Q: The target is a class IV alcohol dehydrogenase from Eubacteriales.

Target sequence: MTEKNRMQIAAYYGGLAITASGTTAVHALSYPLGGKYHIAHGVSNAILLAPVMRFNEPACQERFAIAYDRCCHGEVKTCRTNAEKSAWIINRLEEIVKHLDIPTSLKEFGVPEEDLDGLVEAGMQVQRLLVNNPRQVTPEDARKLYLEIL

Starting minibinder: SRLERRLREAMREVLEELEDASDENLFDVIERTLKRAKREAASDDDDESDDDARAVVGELLVDLFQRFLRYPDR

Structure prediction before any mutation:
Amino acid sequence: MTEKNRMQIAAYYGGLAITASGTTAVHALSYPLGGKYHIAHGVSNAILLAPVMRFNEPACQERFAIAYDRCCHGEVKTCRTNAEKSAWIINRLEEIVKHLDIPTSLKEFGVPEEDLDGLVEAGMQVQRLLVNNPRQVTPEDARKLYLEIL
Amino acid sequence: SRLERRLREAMREVLEELEDASDENLFDVIERTLKRAKREAASDDDDESDDDARAVVGELLVDLFQRFLRYPDR
């Protein structure tokens, strides 16, 4: 393995902080969209963010609640439970995506619903990222996630 | 590249605004700053610059959220 290849692999695994944030399934499921439909990774990541965070939420409530408590200054804090705080954060992120004029679905990119099986197959091949997601992602989970944005 | 420079500049600006925003909801600061970065990344040139602007701010949003979840005690 060349020094350049080792540096590329180290840079990729330097992103292991992603696994602590619970976003690895975002990146894994985004990968086929760039390859097959040429959707920029930043766009497809943003589209997948809220759906994947809702899927991960049961395993991440404590971290979401800490983020809520630290980040929501100057508002009347009405959320009490970790689940309520998590939902607030996830809904706020989805709202930000919309306000940035980033779509919340793939319809504008010409991704046909008929390619659902192909997307699931391709996304499930990204096992290095999927195994680090806070929740196990099965093919049926990936299918439901893609259906949310088709 | 030009896109990578835009990303670095936008990230620096967002982080500076977040450090100064002691009395404000940080997600509101993020939205405001990313909207500004998107406008500055969008040029008069063509639709491709709008797609670049979306890609930049989408990536920034995900990266910023990862930072919040990784270091919640800051």

A: Every structure and outcome here is a computational prediction, not a measurement.

Q: The first variant makes the binder mutations L7E and E59Q. Leu7 has no stable target contact, while Glu59, in helix 3, hydrogen-bonds to the target's Asn45. Does the pair weaken or strengthen the grip?

A: It strengthens the predicted grip, and this becomes the working design. Gln59 keeps the hydrogen bond and also rests against the target's Gly42, while Glu7 stays out of the interface. A neutral amide may suit this spot better than a charge, though neither mutation is tested alone.

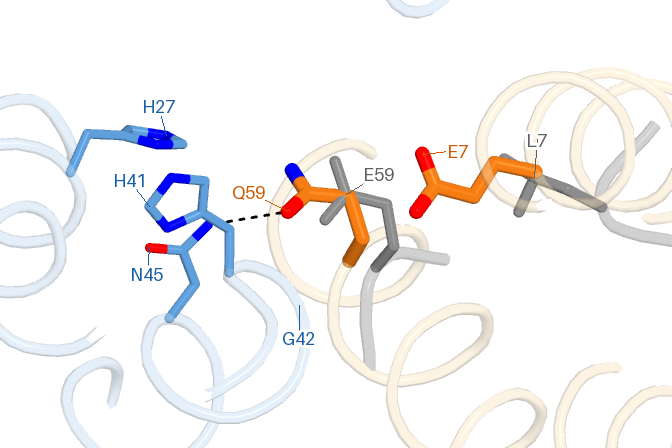
E59Q and L7E, with target His27, His41, Gly42 and Asn45; old side chains are gray, new ones orange and target residues blue. Each close-up shows one of several predicted models, with close polar atoms joined by dashes; a bond that most other predictions lack is treated as absent in the text.

Q: Next come E19I and L61I. Glu19, in helix 1, lies off the interface, and Leu61, in helix 3, packs against the target's Leu49 and Ile96. What is the impact on binding strength?

A: Predicted strength decreases, so both are dropped. Ile61 keeps target Ile96 and reaches Leu93 and Val97, but leaves Leu49. Leucine's shape may fit this hydrophobic patch better, although an exposed Ile19 could also be costly.

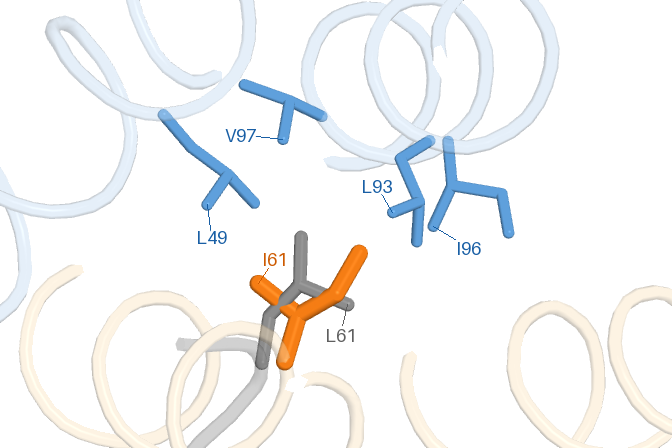
L61I among target Leu49, Leu93, Ile96 and Val97.

Q: A21Q and R67T change a loop alanine and a helix 3 arginine, neither in steady contact with the target. Would this variant be preferred over the working design?

A: No, the working design is predicted to bind better. Thr67 meets the target's Tyr13 and Gln21 finds no partner, so the contacts don't explain the loss. Threonine's low helix propensity might.

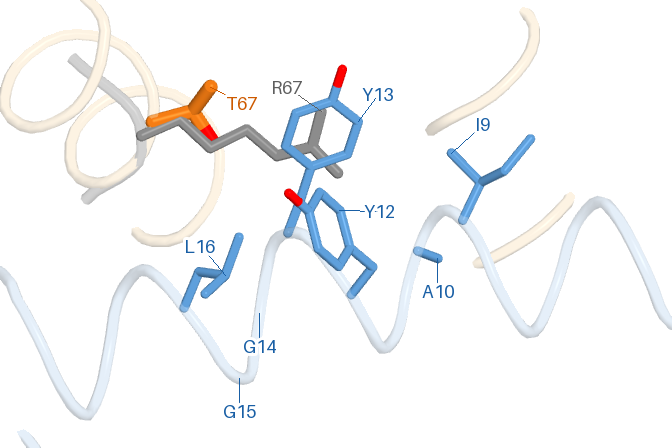
R67T with target Tyr12, Tyr13 and Leu16.

Q: In helix 2, binder Glu31 forms a salt bridge with target Arg92, hydrogen-bonds to His99 and touches Ile96. In helix 3, binder Leu69 lies against target Phe64, its backbone bonded to Arg63. Do E31D and L69M impair binding?

A: No, they improve predicted binding, and both are kept. The old contacts persist, while Asp31 adds packing against target Arg92, and Met69 against Arg63. Binder Phe65 also gains target Thr23 and Leu49. A snugger fit is plausible, with the credit undivided between the mutations.

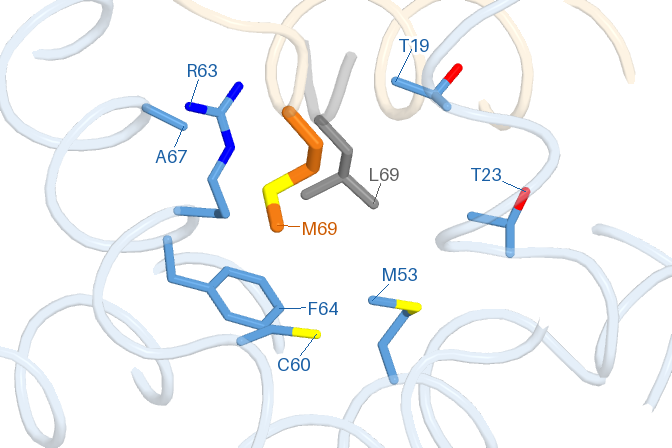
L69M beside target Arg63, Phe64 and Ala67.

Q: Now N25Q, D31T and R70N. The binder's loop residue Asn25 rests on target Cys72, Asp31 holds the contacts just described, and binder Arg70 bonds through its backbone to target Arg63. Is this a worse binder?

A: Yes, it is predicted to bind far worse and is discarded. Gln25 only grazes target Cys71 and His73, Thr31 trades the Arg92 salt bridge for a hydrogen bond, and Asn70 contacts target Leu16 and Arg63. Binder Leu26 loses its backbone bond to Cys71. A dislodged loop and the missing charge are both plausible causes.

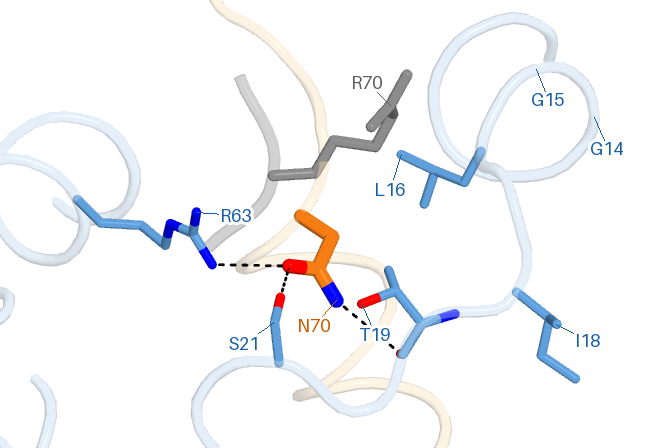
R70N with target Leu16, Ser21 and Arg63.

Q: How would binding shift with E19S, away from the interface, and N25W, replacing the asparagine on target Cys72?

A: It is expected to weaken sharply, so neither stays. The binder cannot be placed reliably, leaving no new contacts to read. Tryptophan may be too bulky for this loop position.

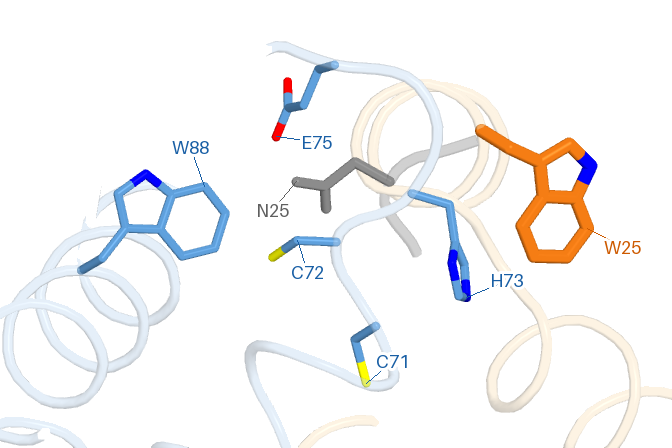
N25W laid onto the earlier pose, near target Cys72, His73 and Trp88.

Q: R54K and V57T are both in helix 3. Arg54 bonds to the backbone of target Asp101, touches Ile102 and pairs with Glu108, while Val57 sits on target Leu100. Is the grip weaker or stronger?

A: Neither, the modelled grip is essentially unchanged, and the working design stands. Lys54 keeps Asp101 and Ile102 without the salt bridge, which therefore looks dispensable. Thr57, similar in shape to valine, still covers Leu100.

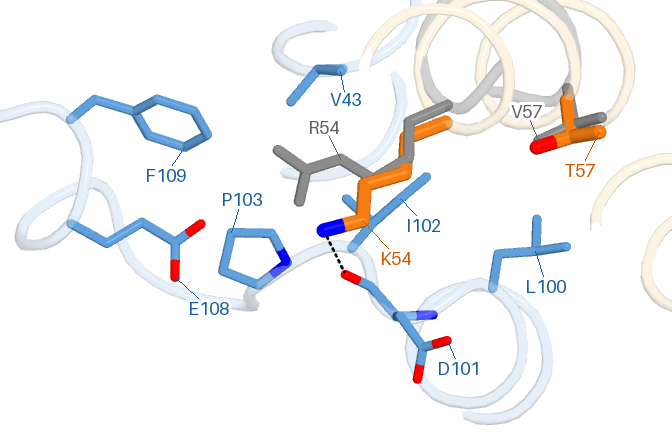
R54K and V57T with target Leu100, Asp101, Ile102 and Glu108.

Q: E19D changes the noncontacting Glu19, and K38I replaces a helix 2 lysine that touches target Leu100 and pairs with Asp101. What happens to binding strength?

A: Computed strength is about the same, and neither is adopted. Asp19 makes no lasting contact, and Ile38 just brushes Leu100. This salt bridge seems to add little, as is common for charge pairs exposed to water.

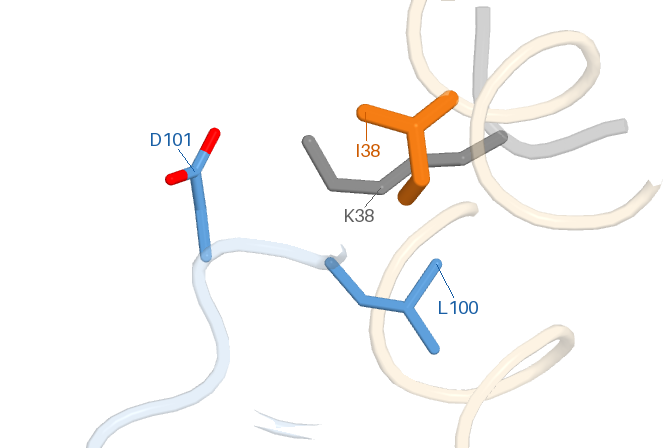
K38I beside target Leu100 and Asp101.

Q: In helix 3, binder Gln66 hydrogen-bonds to target Thr23 and His27, and binder Tyr71 leans on target Arg63. Would a variant with Q66E and Y71R be preferred?

A: No, neither design is predicted to bind better, so nothing changes. Glu66 keeps both hydrogen bonds and adds target Ser21, while Arg71 only skims target Arg70. Glutamate probably substitutes well because it has glutamine's reach and also accepts hydrogen bonds.

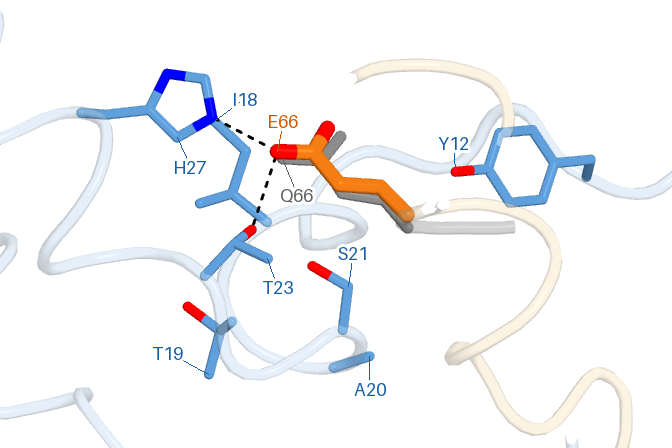
Q66E with target Ser21, Thr23 and His27.

Q: F27D and D28F alter helix 2. Phe27 nestles among target Cys71, Trp88, Ile89, Arg92 and Leu93, and Asp28 pairs with Arg92, close to the like charge of target Glu75. Is binding impaired?

A: Yes, predicted binding is severely impaired, with no trustworthy pose, and the variant is rejected. The likely reason is that it puts a charge into a largely hydrophobic pocket while removing a partner of Arg92.

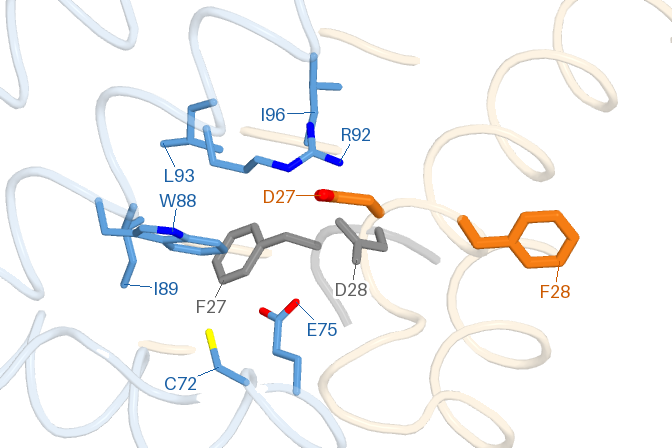
F27D and D28F laid onto the earlier pose, with target Trp88, Ile89, Arg92 and Leu93.

Q: N25I replaces the asparagine on target Cys72, and L34N a helix 2 leucine on target Leu100. Is the binder worse afterward?

A: Yes, far worse in the prediction, and both are set aside. No dependable pose emerges. Asparagine is presumably a poor partner for Leu100, and isoleucine may distort the loop; either could be responsible.

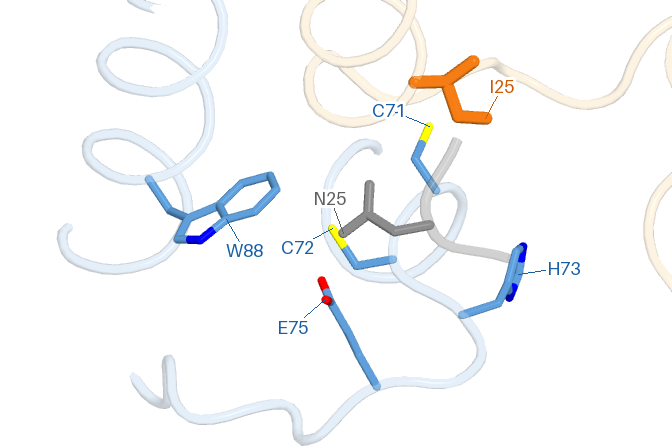
N25I laid onto the earlier pose, near target Cys71, Cys72 and Trp88.

Q: Binder Asp28 pairs with target Arg92, and binder Asp63, in helix 3, touches target Leu16. How would binding shift with D28A and D63G?

A: It is predicted to weaken greatly, so the working design is retained. The binder's placement is again uncertain. Alanine cannot form the salt bridge, and glycine tends to destabilize helices, so both are suspects.

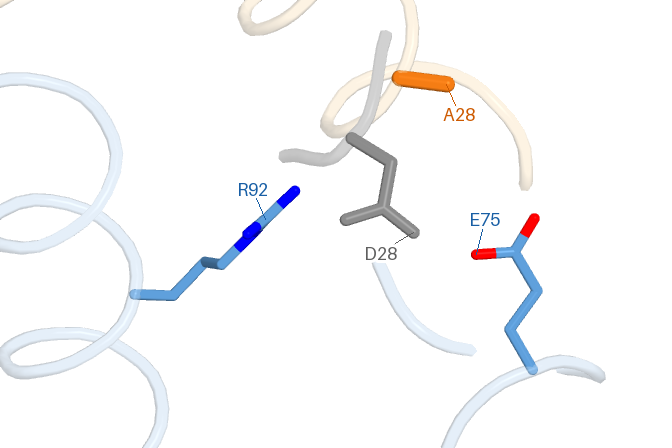
D28A with target Glu75 and Arg92.

Q: Consider D23G, L26A and Q66E. The loop's Asp23 grazes target His73 and Gly74, Leu26 packs against target Cys71 with a backbone-to-backbone hydrogen bond, and Gln66 bonds to target Thr23 and His27. Does the grip loosen or tighten?

A: Neither, the predicted grip holds about level, and the mutations are not carried forward. Gly23 still grazes His73, Ala26 retains both Cys71 contacts, and Glu66 keeps its bonds. Position 26 may contribute more through its backbone than its side chain.

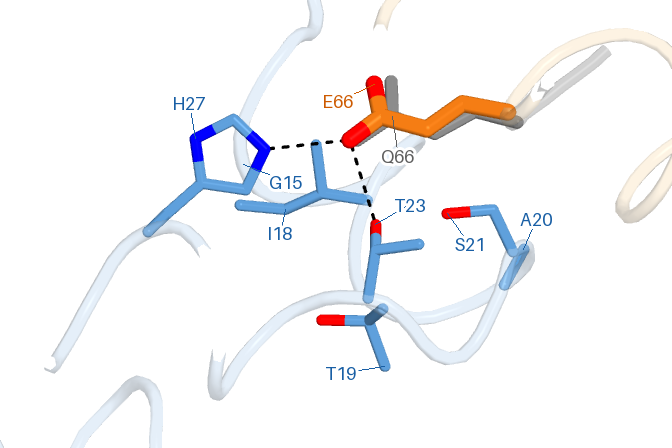
Q66E among target Ile18, Ser21, Thr23 and His27.

Q: Toward the end of helix 3, binder Phe68 touches target Cys71, and binder Pro72 touches target Ile66. What impact do F68Y and P72R have?

A: Modelled binding strength is essentially unaffected, so the working design stays. Tyr68 remains on Cys71, suggesting that either ring serves. Arg72 leaves Ile66 and only brushes target Arg70, at little apparent cost.

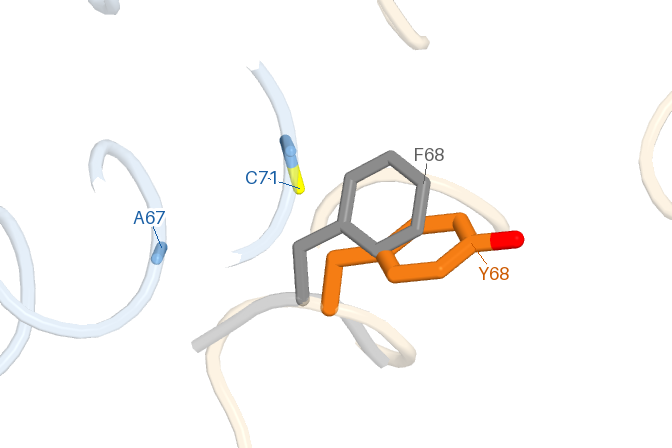
F68Y beside target Ala67 and Cys71.

Q: L26V and L34F replace the leucines on target Cys71 and Leu100, respectively. Would this variant be preferred?

A: No, the working design is predicted to bind far better. Both new residues keep their partners, so the direct contacts don't explain it. Elsewhere, binder Arg54 loses target Asp101 and Ile102, and binder Leu61 loses Leu93. Bulky Phe34 may nudge the helices out of place, or β-branched Val26 may strain the start of helix 2.

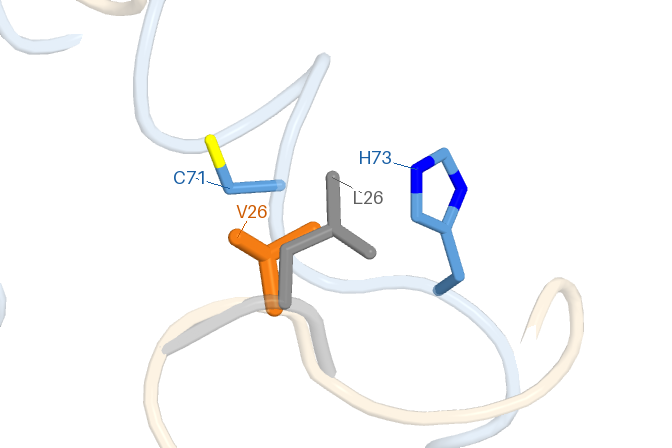
L26V with target Cys71 and His73.

Q: Next are S22K, K38R and M69V. The loop's Ser22 skims target His73, Lys38 contacts target Leu100 and Asp101, and Met69 lies against target Arg63 and Phe64. Do they impair binding?

A: No, predicted binding is left intact, though without a gain none is kept. Lys22 still skims His73, Arg38 exchanges the salt bridge for a bond to Leu100's backbone, and Val69 keeps the packing without the backbone bond to Arg63. A smaller hydrophobic residue seems acceptable at 69.

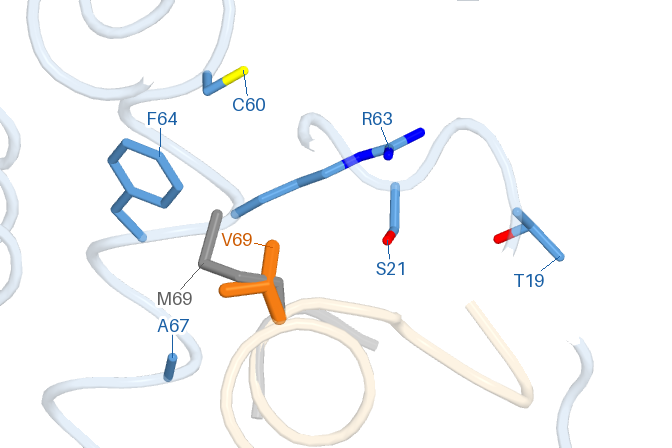
M69V near target Arg63, Phe64 and Ala67.

Q: E16R and R54E reverse two charges. Glu16, in helix 1, has no steady partner, while Arg54 engages target Asp101, Ile102 and Glu108. How would binding shift?

A: It is not expected to shift, and the working design remains. Arg16 stays clear of the target, and Glu54 gives up the old contacts for target Val43. This suggests that losing Arg54's contacts is not the main trouble in the earlier variants.

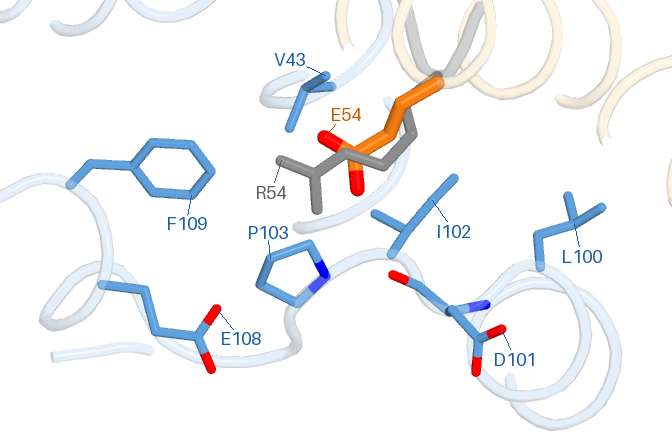
R54E with target Val43, Asp101, Ile102 and Glu108.

Q: In helix 3, binder Ala55 lightly touches target Ala40, Gly42 and Val43, and binder Met69 rests on target Arg63 and Phe64. Are A55F and M69R going to weaken or strengthen the grip?

A: They weaken the predicted grip greatly and are dropped. The pose shifts: Phe55 settles on Ala40, Arg69 merely grazes target Thr24, and binder Gln59 loses its bond to Asn45. Arginine may be repelled by Arg63, and the new ring may lack room.

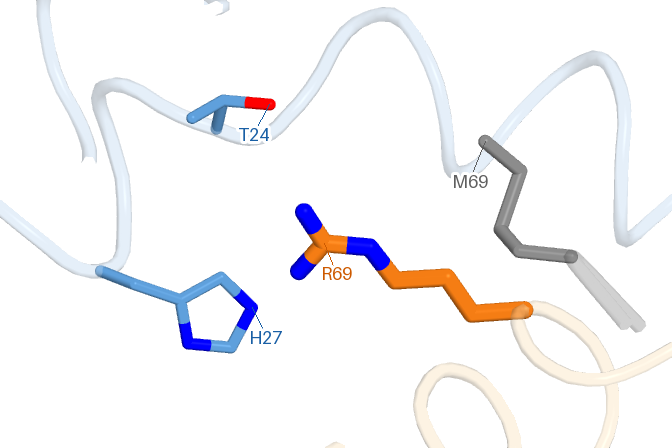
M69R with target Thr24 and His27, the old binder laid onto the new pose.

Q: L26Y, K35L and P72A replace residues that touch target Cys71, His99 and Ile66, respectively. What is their impact on binding strength?

A: Predicted strength increases, and all three join the working design. Tyr26 preserves the packing and backbone bond with Cys71, Leu35 moves onto target Leu100, and Ala72 touches target Arg63 as well as Ile66. Binder Phe27 and Ile30 gain target Ile96, though some packing is lost elsewhere. More hydrophobic cover for Leu100 and removal of a proline from a helix could both help, but no mutation is isolated.

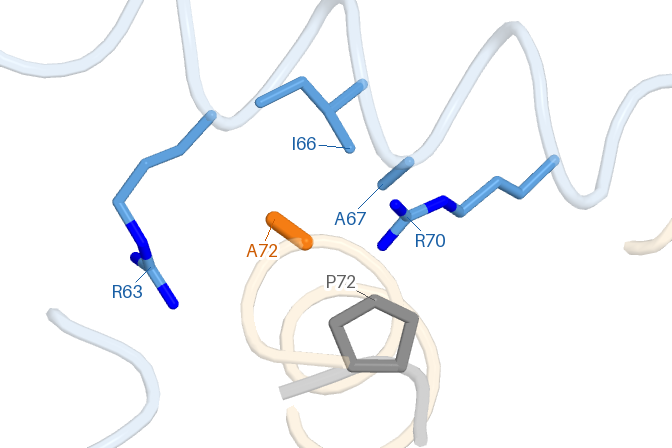
P72A with target Arg63, Ile66 and Arg70, the old binder laid onto the new pose.

Q: Which design is best overall?

A: This one, which is predicted to bind far better than the start, with a confidently modelled interface. It carries L7E, L26Y, E31D, K35L, E59Q, L69M and P72A.

Final sequence: SRLERREREAMREVLEELEDASDENYFDVIDRTLLRAKREAASDDDDESDDDARAVVGQLLVDLFQRFMRYADR

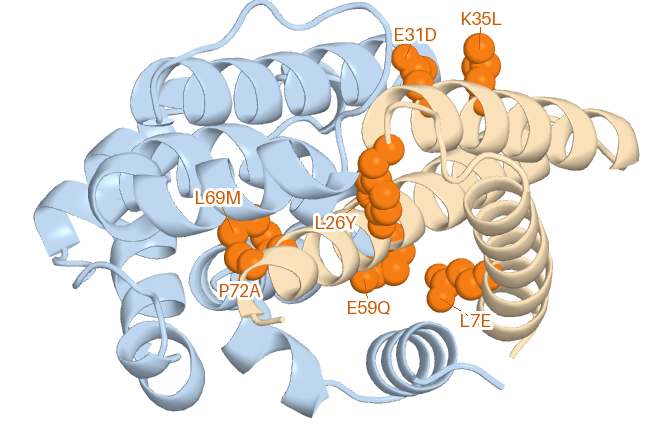
The final complex, with the target pale blue, the binder pale orange and side chains that differ from the start as orange spheres.

Q: What does this target want from a binder?

A: The predictions favor a hydrophobic face across helices 2 and 3. Binder Phe27 sits by target Trp88, Ile89 and Leu93, and leucines at 34 and 35 cover target Leu100. Binder Leu61 and Phe65 share target Leu49, while an aromatic ring at 68 meets Cys71 and a nonpolar residue at 69 meets Phe64.

Around that face, they favor binder Asn25, the backbone bond from 26 to target Cys71, and aspartates at 28 and 31 for target Arg92. Glutamine at 59 suits target Asn45, and glutamine or glutamate at 66 suits Thr23 and His27. Binder positions 38, 54 and 71 appear tolerant.

Because the mutations come in groups, the warnings are inferences. The predictions disfavor variants that replace Asn25, put a charge at 27 or 69, remove the acids facing Arg92, swap out Leu34 or Leu61, add bulk at 55, or place helix-weakening residues at 63 or 67.